User: The target is a thioredoxin family protein from Eubacterium.

Target sequence: MIKIIDCYTPWCVACKNTDVIMESIKDIYEKKVEIQKIDMDKHPEIAEKLGVRSVPAVFFIKNGEVQEAVYGVKLLEQYYEILEKLLVEENV

Starting antibody Fv, numbered sequentially along each chain: VH: EVQLQQSGAELVRPGALVKLSCKASGFTLSRYFMHWVKQRPEQGLEWIGRILSYFGNIIYDPKFQGKASITADTSSNTAYLQLSSLTSEDTAVYYCARSGSGIGPGRFAYWGQGTSVTVSS VL: DIQMTQSPASLSVSVGETVTITCRASENINKYLAWYQQKQGKSPQLLVYAASNLADGVPSRFSGSGSGTQYSLKINSLQSEDFGNYYCQHGLISRPATFGGGTKLEIK

Predicted structure:
């Protein structure tokens, strides 16, 4: 089980690209991932805990620990490579 | 109801080019990976490549690089497979398939009916 | 590329028998494995996904199992409609998809 924290703000244009990627990930991986979108303007405490300095920022969490982080606009393939690596390492 | 309707059979000459279509209904094609699969007579399934057209993301099996070109048209909700420089090795049935939603990663729950391509002199 | 090695290539059995088809991946695919059935002149149909989940409408006499690099499709109490070809395929999205070589199941 991988938890994804999708950090955004309402004014972030680049975050729209990330939104579509997250929709695809949720559709493909279903119960193997949990996606939580967090508005960094409304949750500065979470932004500080994760060290978020800009959006979009996406964190991949396994067993309560951050495994990977993706910053800015990235390619669709980068997200799938991270997820498939992390899910394979789970050895389920 | 999810459906994939493929174009009709093709009889073509060596060296020619053919463009096959796969019209989607019941879903927005650009939001799903669309796959193309080749099956030669009395042989197994070969994956050609896939497209996620919302991002323009296209991946080919290396042995189809330069042979196949996968595109999509979001306004007609149709995916395309173009095959160039045809030889007898290209004689096959070609399938389109959709992955995603409700079935999990990398599996093809919906298939088109197939398009037969025959390359003859 | 992840190679999928499927065996046997063909199998001739009687109605009512139990058969097992195997598929080996060259790398760990973490149960991202699908099985397809293809009857003569028809498109493939999904039987099993995620190694062990039956697709909608698939009879319970079909079952999938395995993990890591080793996977199996089992058909209990074969019916005459089960003849045809069977293919495994890894389901990793980040890699080029590959199918096993297929198994032709003939019913005596």
């Amino acid at each position: 089980m991988i938890k994804i924290i999708d950090c955004y703000t309402p004014w972030c244009v680049a975050c729209k690209n990330t939104d579509v990627i997250m929709e695809s990930i949720k559709d493909i991986y279903e119960k193997k991932v949990e996606i939580q979108k967090i508005d960094m303007d409304k949750h500065p405490e979470i932004a500080e805990k994760l060290g978020v300095r800009s959006v979009p920022a996406v964190f991949f969490i396994k067993n309560g620990e951050v495994q990977e982080a993706v910053y800015g606009v990235k390619l669709l393939e980068q997200y799938y490579e991270i997820l498939e690596k992390l899910l394979v390492e789970e050895n389920v | 109801e999810v459906q994939l309707q493929q174009s009709g059979a093709e009889l073509v000459r060596p060296g020619a080019l053919v463009k096959l279509s796969c019209k989607a209904s019941g879903f927005t094609l650009s939001r799903y990976f669309m796959h193309w699969v080749k099956q030669r007579p009395e042989q197994g399934l070969e994956w050609i490549g896939r497209i996620l057209s919302y991002f323009g993301n296209i991946i080919y099996d290396p042995k189809f690089q330069g042979k196949a070109s996968i595109t999509a048209d979001t306004s007609s909700n149709t995916a395309y497979l173009q095959l160039s420089s045809l030889t007898s090795e290209d004689t096959a049935v070609y399938y389109c398939a959709r992955s995603g939603s409700g079935i999990g990663p990398g599996r093809f729950a919906y298939w088109g009916q197939g398009t037969s391509v025959t390359v003859s002199s | 590329d992840i190679q999928m090695t499927q065996s046997p290539a063909s199998l001739s059995v009687s109605v009512g028998e139990t058969v097992t088809i195997t598929c080996r991946a060259s790398e760990n695919i973490n149960k991202y494995l699908a099985w397809y059935q293809q009857k003569q002149g028809k498109s493939p149909q999904l039987l099993v996904y995620a190694a062990s989940n039956l697709a909608d409408g698939v009879p319970s006499r079909f079952s999938g199992s395995g993990s890591g690099t080793q996977y199996s499709l089992k058909i209990n109490s074969l019916q005459s409609e089960d003849f045809g070809n069977y293919y495994c395929q890894h389901g990793l999205i980040s890699r080029p998809a590959t199918f096993g070589g297929g198994t032709k199941l003939e019913i005596k």

Model: All structures here are models, and the binding effects estimated from them have not been tested experimentally.

User: The first mutant combines VH Y54D, F55G and P105R with VL S94D. What happens?

Model: In VH, Y54 touches target V20, F55 covers V20, I21 and L76, and P105 meets I28 and Y29. VL S94 contacts Y80 and E81 and hydrogen-bonds to E84. The mutant is predicted to bind more weakly, with no reliable pose. Losing hydrophobic contacts and putting aspartate near glutamates could both contribute.

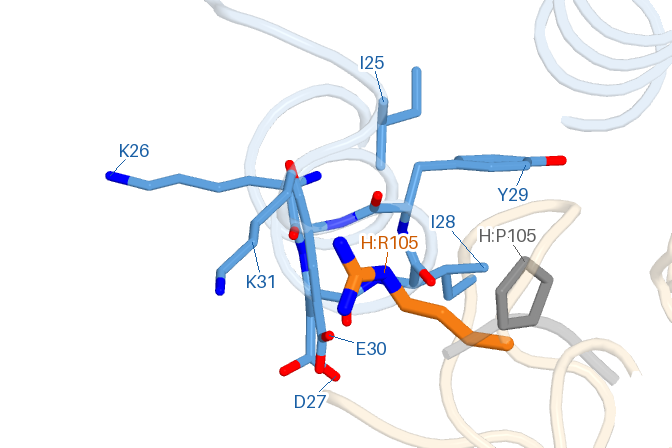
VH P105R overlaid on the baseline pose near target I28 and Y29, with the old side chain gray, the new one orange and target residues blue. Only one of the repeated predictions is pictured each time, with dashes for its possible hydrogen bonds; the text follows the consensus of the predictions, so the two can differ.

User: What about VH F55N and P105W with VL K31W and I93V?

Model: VH F55 and P105 hold those same hydrophobic contacts. VL K31 has no consistent partner, while I93 rests against target Y80 and hydrogen-bonds to E84 through its backbone. Weaker binding is predicted, and the placement is uncertain. Tryptophan may crowd VH 105, but no substitution is isolated.

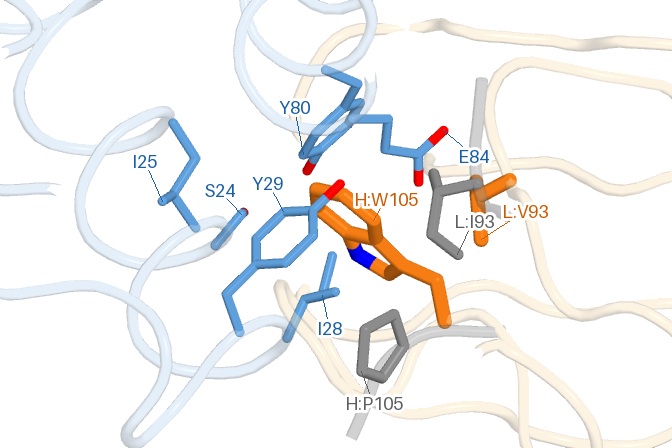
VH P105W and VL I93V overlaid on the baseline pose near target I28, Y29 and Y80.

User: And VH I59L with VL S94R?

Model: VH I59 grazes target E77, and VL S94 sits against Y80, E81 and E84. This pair is predicted to bind more weakly, without a dependable pose. Arginine complements the nearby charges but may be too large to replace serine.

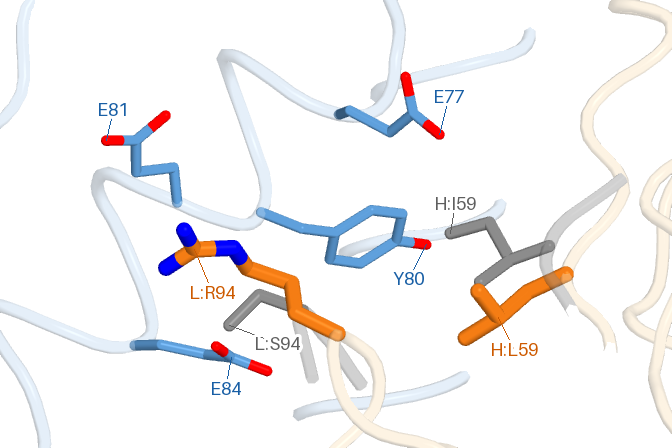
VL S94R and VH I59L near target E77, Y80, E81 and E84.

User: How does VH Y54F with VL Y32L fare?

Model: VH Y54 lies against target V20, and VL Y32 only brushes Y29 and L87. The mutant is predicted to bind more tightly and becomes the baseline. The pose shifts, with VH F54 still on V20 and VL L32 against E84. In VH, R31 gains a salt bridge to D27, R50 gains one to E77, and F33 reaches L76. VH G102 loses its bond to E30, and VL N30 and L92 lose contacts. The repositioning may explain the gain, though neither substitution can claim it alone.

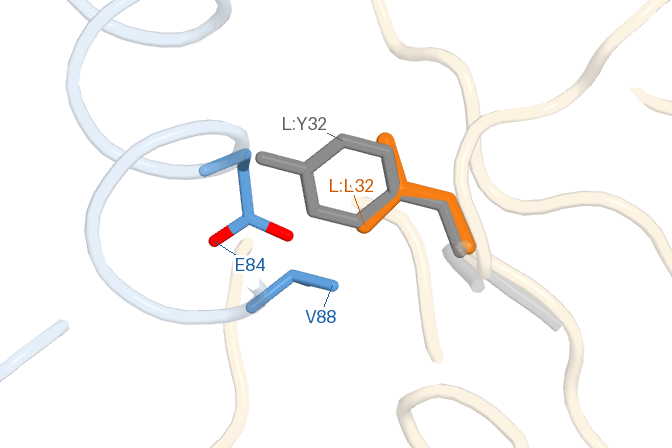
VL Y32L near target E84 and V88, with the old binder overlaid on the new pose.

User: What does VH P105A do?

Model: This CDR-H3 proline now contacts target I28, Y29, Y80 and E84. Tighter binding is predicted, so alanine is carried forward. It only skims I28, but VH I103 gains contacts with K32 and L87, and VH F54 with E23. Losses include the salt bridge from VH R107 to E84. Removing the ring probably lets the loop settle differently.

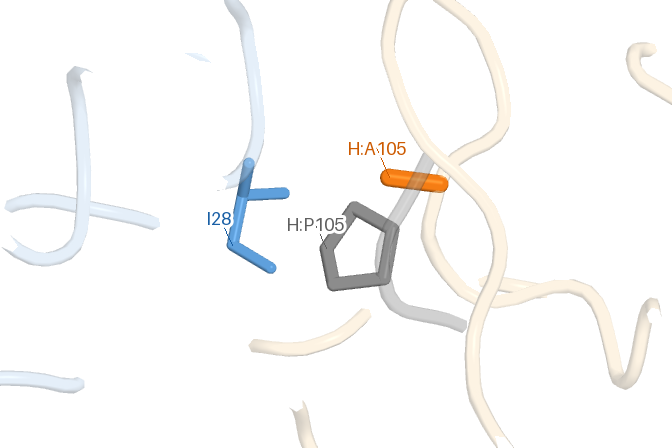
VH P105A near target I28, with the old binder overlaid on the new pose.

User: What about VL L92S?

Model: In the current model, L92 leans against target E84. With serine, the Fv is predicted to bind much more weakly and has no clear pose. Leucine's bulk may support the contact or the shape of CDR-L3.

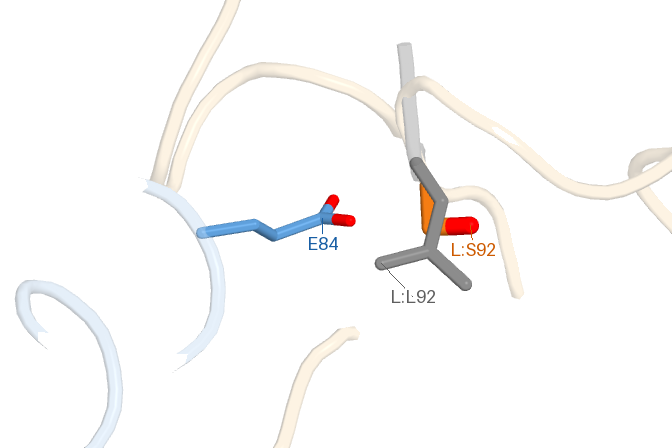
VL L92S beside target E84.

User: And VH S101N with VL I93V?

Model: VH S101 lightly touches target I28 and E30, while VL I93 meets Y80 and E84. The prediction is much weaker binding. VH N101 grazes D27 and E30, and VL V93 keeps the isoleucine's contacts. Elsewhere in VH, L52 gains L76, but F54 loses E23, I59 loses E77 and I103 loses K32. Those scattered losses may matter, but cannot be assigned to either substitution.

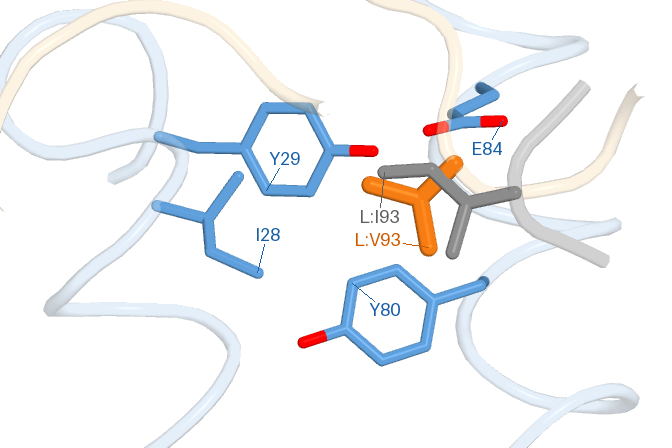
VL I93V near target Y80 and E84.

User: What happens with VH I103L plus VL K31R, N53K and I93S?

Model: VH I103 contacts target K32 and L87, and VL I93 meets Y80 and E84. VL K31 and N53 lack regular partners. This combination is predicted to bind far more weakly, and its position is unresolved. Serine's poorer coverage of Y80 is one possible cause.

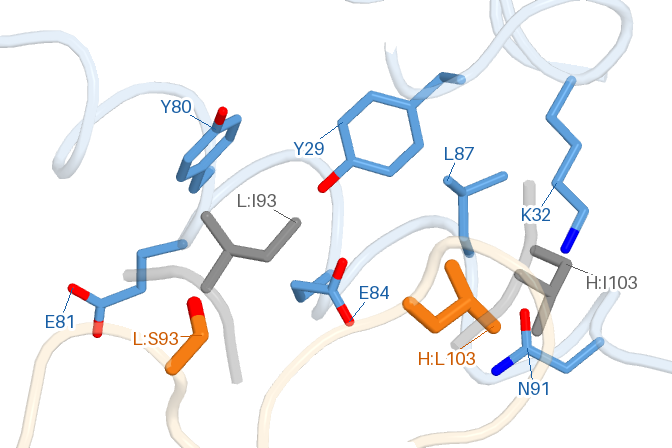
VH I103L and VL I93S near target K32, Y80, E84 and L87.

User: How about VH F55P?

Model: F55, in CDR-H2, covers target V20, I21 and L76. The mutant is predicted to bind much more weakly. Proline keeps V20 and L76 but loses I21, and the salt bridge from VH R50 to E77 disappears, as do contacts made by VH I103 and VL S94. Its constrained backbone may distort the loop and disturb the wider fit.

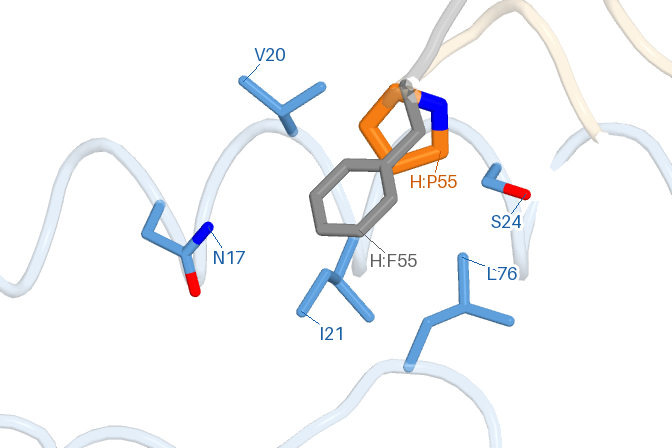
VH F55P near target V20, I21 and L76.

User: And VH A105D?

Model: A105 makes only slight contact with target I28. Predicted binding is far weaker, with no trustworthy pose. A carboxylate is probably unwelcome beside hydrophobic I28 and close to acidic E84.

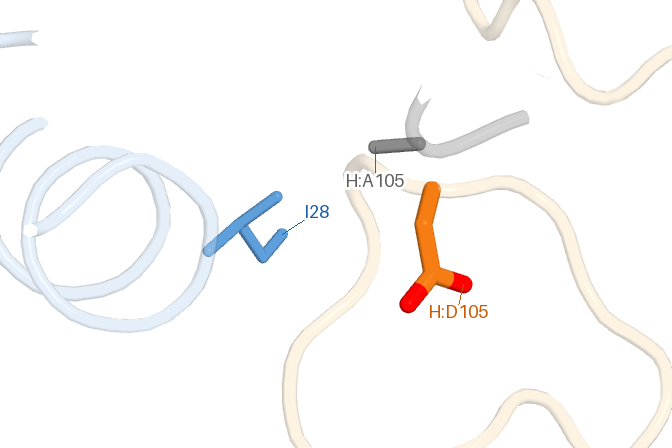
VH A105D beside target I28.

User: What if VL N53I accompanies VL L92S?

Model: N53 has no stable target contact, and L92 touches E84. Much weaker binding is predicted, again without a settled pose. L92S does this alone, so N53I offers no apparent rescue.

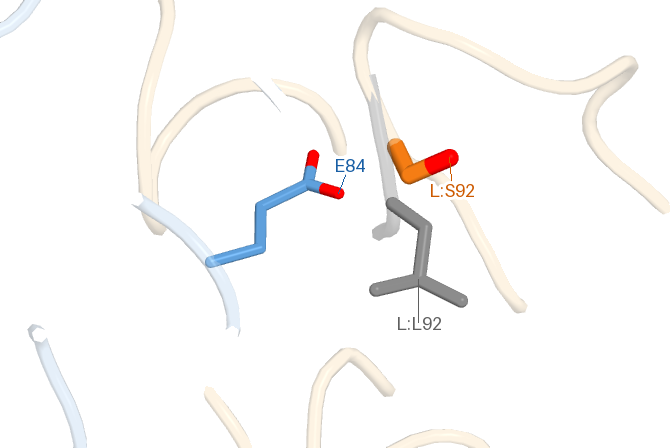
VL L92S overlaid on the baseline pose beside target E84.

User: What does VL N30K do?

Model: N30, in CDR-L1, brushes target E84 and K85. Lysine is predicted to make binding far weaker, leaving the pose uncertain. Repulsion from K85 is possible, but such light contacts do not explain so large an effect.

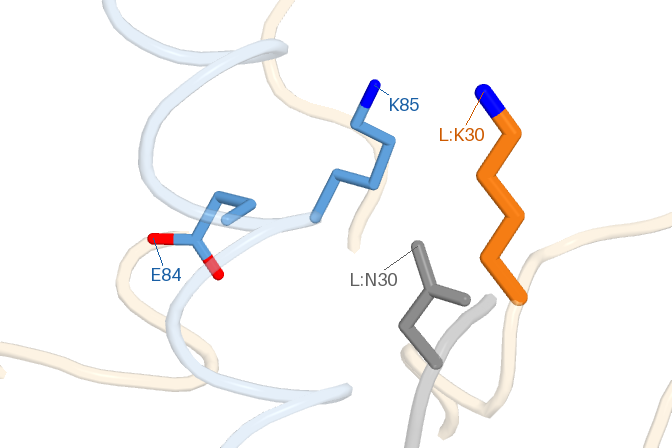
VL N30K near target E84 and K85.

User: How do VH F55A, I58L, S101K and I103P fare together?

Model: F55 covers target V20, I21 and L76, while I58 has no regular partner. S101 skims I28 and E30, and I103 contacts K32 and L87. The mutant is predicted to bind more tightly, and all four substitutions enter the baseline. K101 forms a salt bridge with E30, P103 retains K32 and L87, and L58 stays off the target. A55 just grazes V20 and L76, while VH N57 gains contact with L76. The new charge pair and a stiffer CDR-H3 may help, though neither is isolated. The ring at VH 55 appears dispensable in this combination.

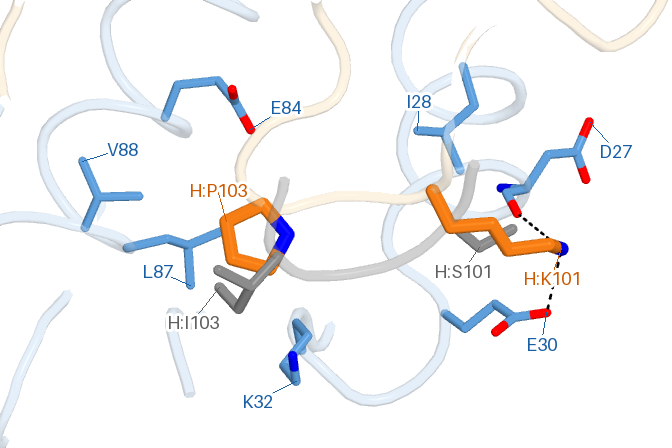
VH I103P and S101K near target E30, K32 and L87.

User: What about VH R31S and R50K with VL K31P and I93L?

Model: VH R31 forms salt bridges with target E23 and D27, and R50 lightly touches E77. VL K31 grazes V88, and I93 rests against Y80. This mutant is predicted to bind much more weakly. VH S31 merely brushes D27, and K50 stays near E77. VL P31 contacts V88, while L93 keeps Y80 and adds a backbone hydrogen bond to E84. The lost salt bridges are the likeliest cause.

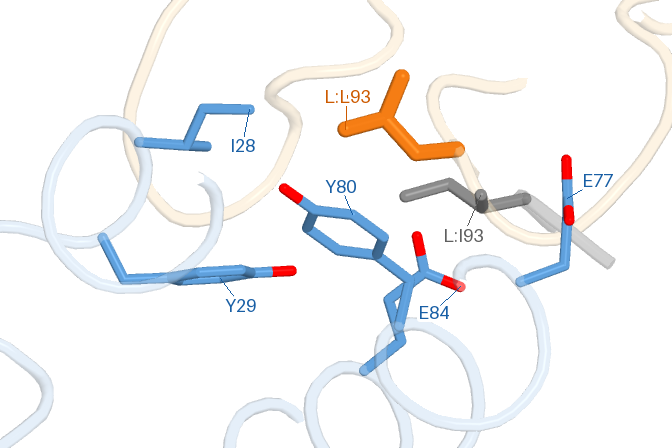
VL I93L near target Y80 and E84.

User: And VL I93L alone?

Model: I93 lies against target Y80. The mutant is predicted to bind about as tightly, so the baseline stays. Leucine keeps Y80 and makes the backbone bond to E84, while VL S94 gains contact with E77. This points to the other substitutions as the source of the previous mutant's loss.

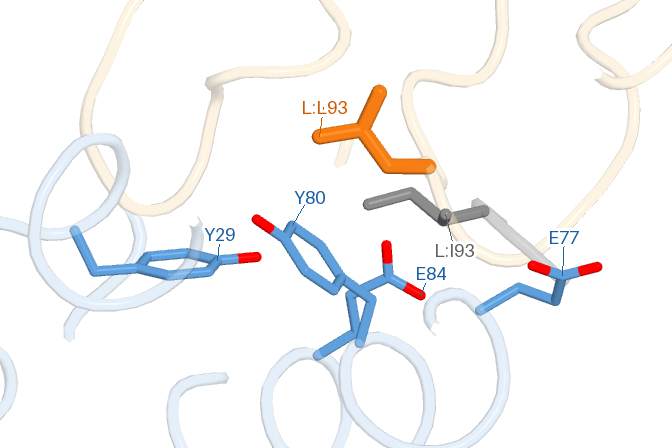
VL I93L near target E77, Y80 and E84.

User: What happens with VH F54L?

Model: F54 contacts target V20 and E23. Predicted binding is essentially unchanged, and phenylalanine is retained. Leucine touches E23 and S24, while VH A55 takes up V20, which may compensate.

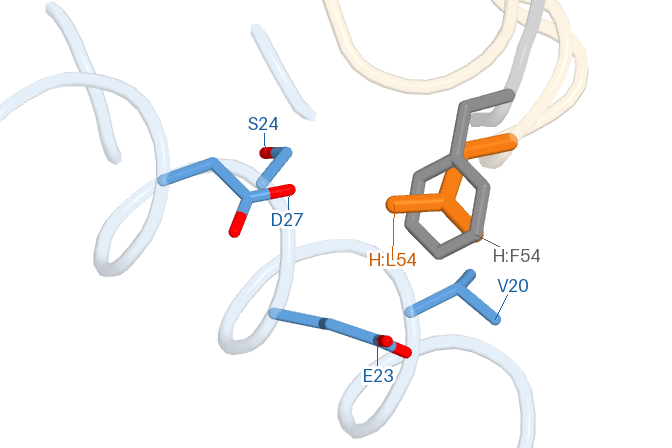
VH F54L near target V20, E23 and S24.

User: Which design is best overall, and what does this target want?

Model: The best carries VH Y54F, F55A, I58L, S101K, I103P and P105A with VL Y32L. It is predicted to bind much more tightly than the start, with a confidently modeled interface.

Final sequences: VH: EVQLQQSGAELVRPGALVKLSCKASGFTLSRYFMHWVKQRPEQGLEWIGRILSFAGNLIYDPKFQGKASITADTSSNTAYLQLSSLTSEDTAVYYCARSGKGPGAGRFAYWGQGTSVTVSS VL: DIQMTQSPASLSVSVGETVTITCRASENINKLLAWYQQKQGKSPQLLVYAASNLADGVPSRFSGSGSGTQYSLKINSLQSEDFGNYYCQHGLISRPATFGGGTKLEIK

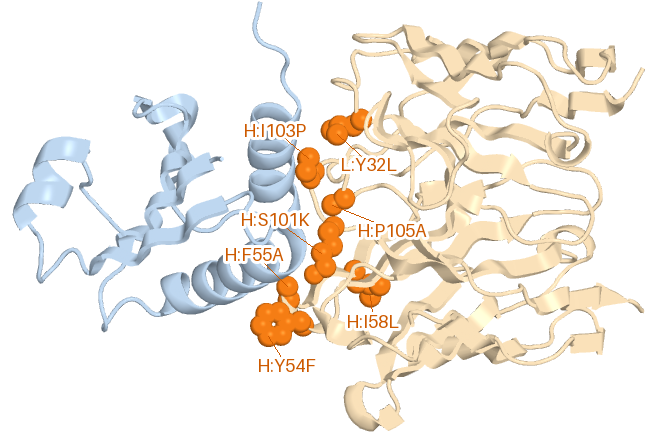
The final complex, with the target pale blue, the binder pale orange and side chains that differ from the start as orange spheres.

The predictions favor positive charges facing the target's acidic residues, with VH R31 at E23 and D27 and VH K101 at E30. They also favor nonpolar coverage of its helices: VH F33 on I28, L76 and Y80, phenylalanine or leucine at VH 54, VH P103 against L87, VL L32 against E84 and V88, and isoleucine or leucine at VL 93 on Y80. Hydrogen bonds complete the fit, from VH N57 to E77, VL S94 to E81, and the CDR-H3 backbone to I28 and E84, with small, neutral alanine preferred at VH 105.

They disfavor aspartate at VH 105, proline at VH 55, serine at VL 92 and lysine at VL 30. Removing VH R31 or putting a charge at VL 94 also looks risky, although that evidence comes only from combined substitutions.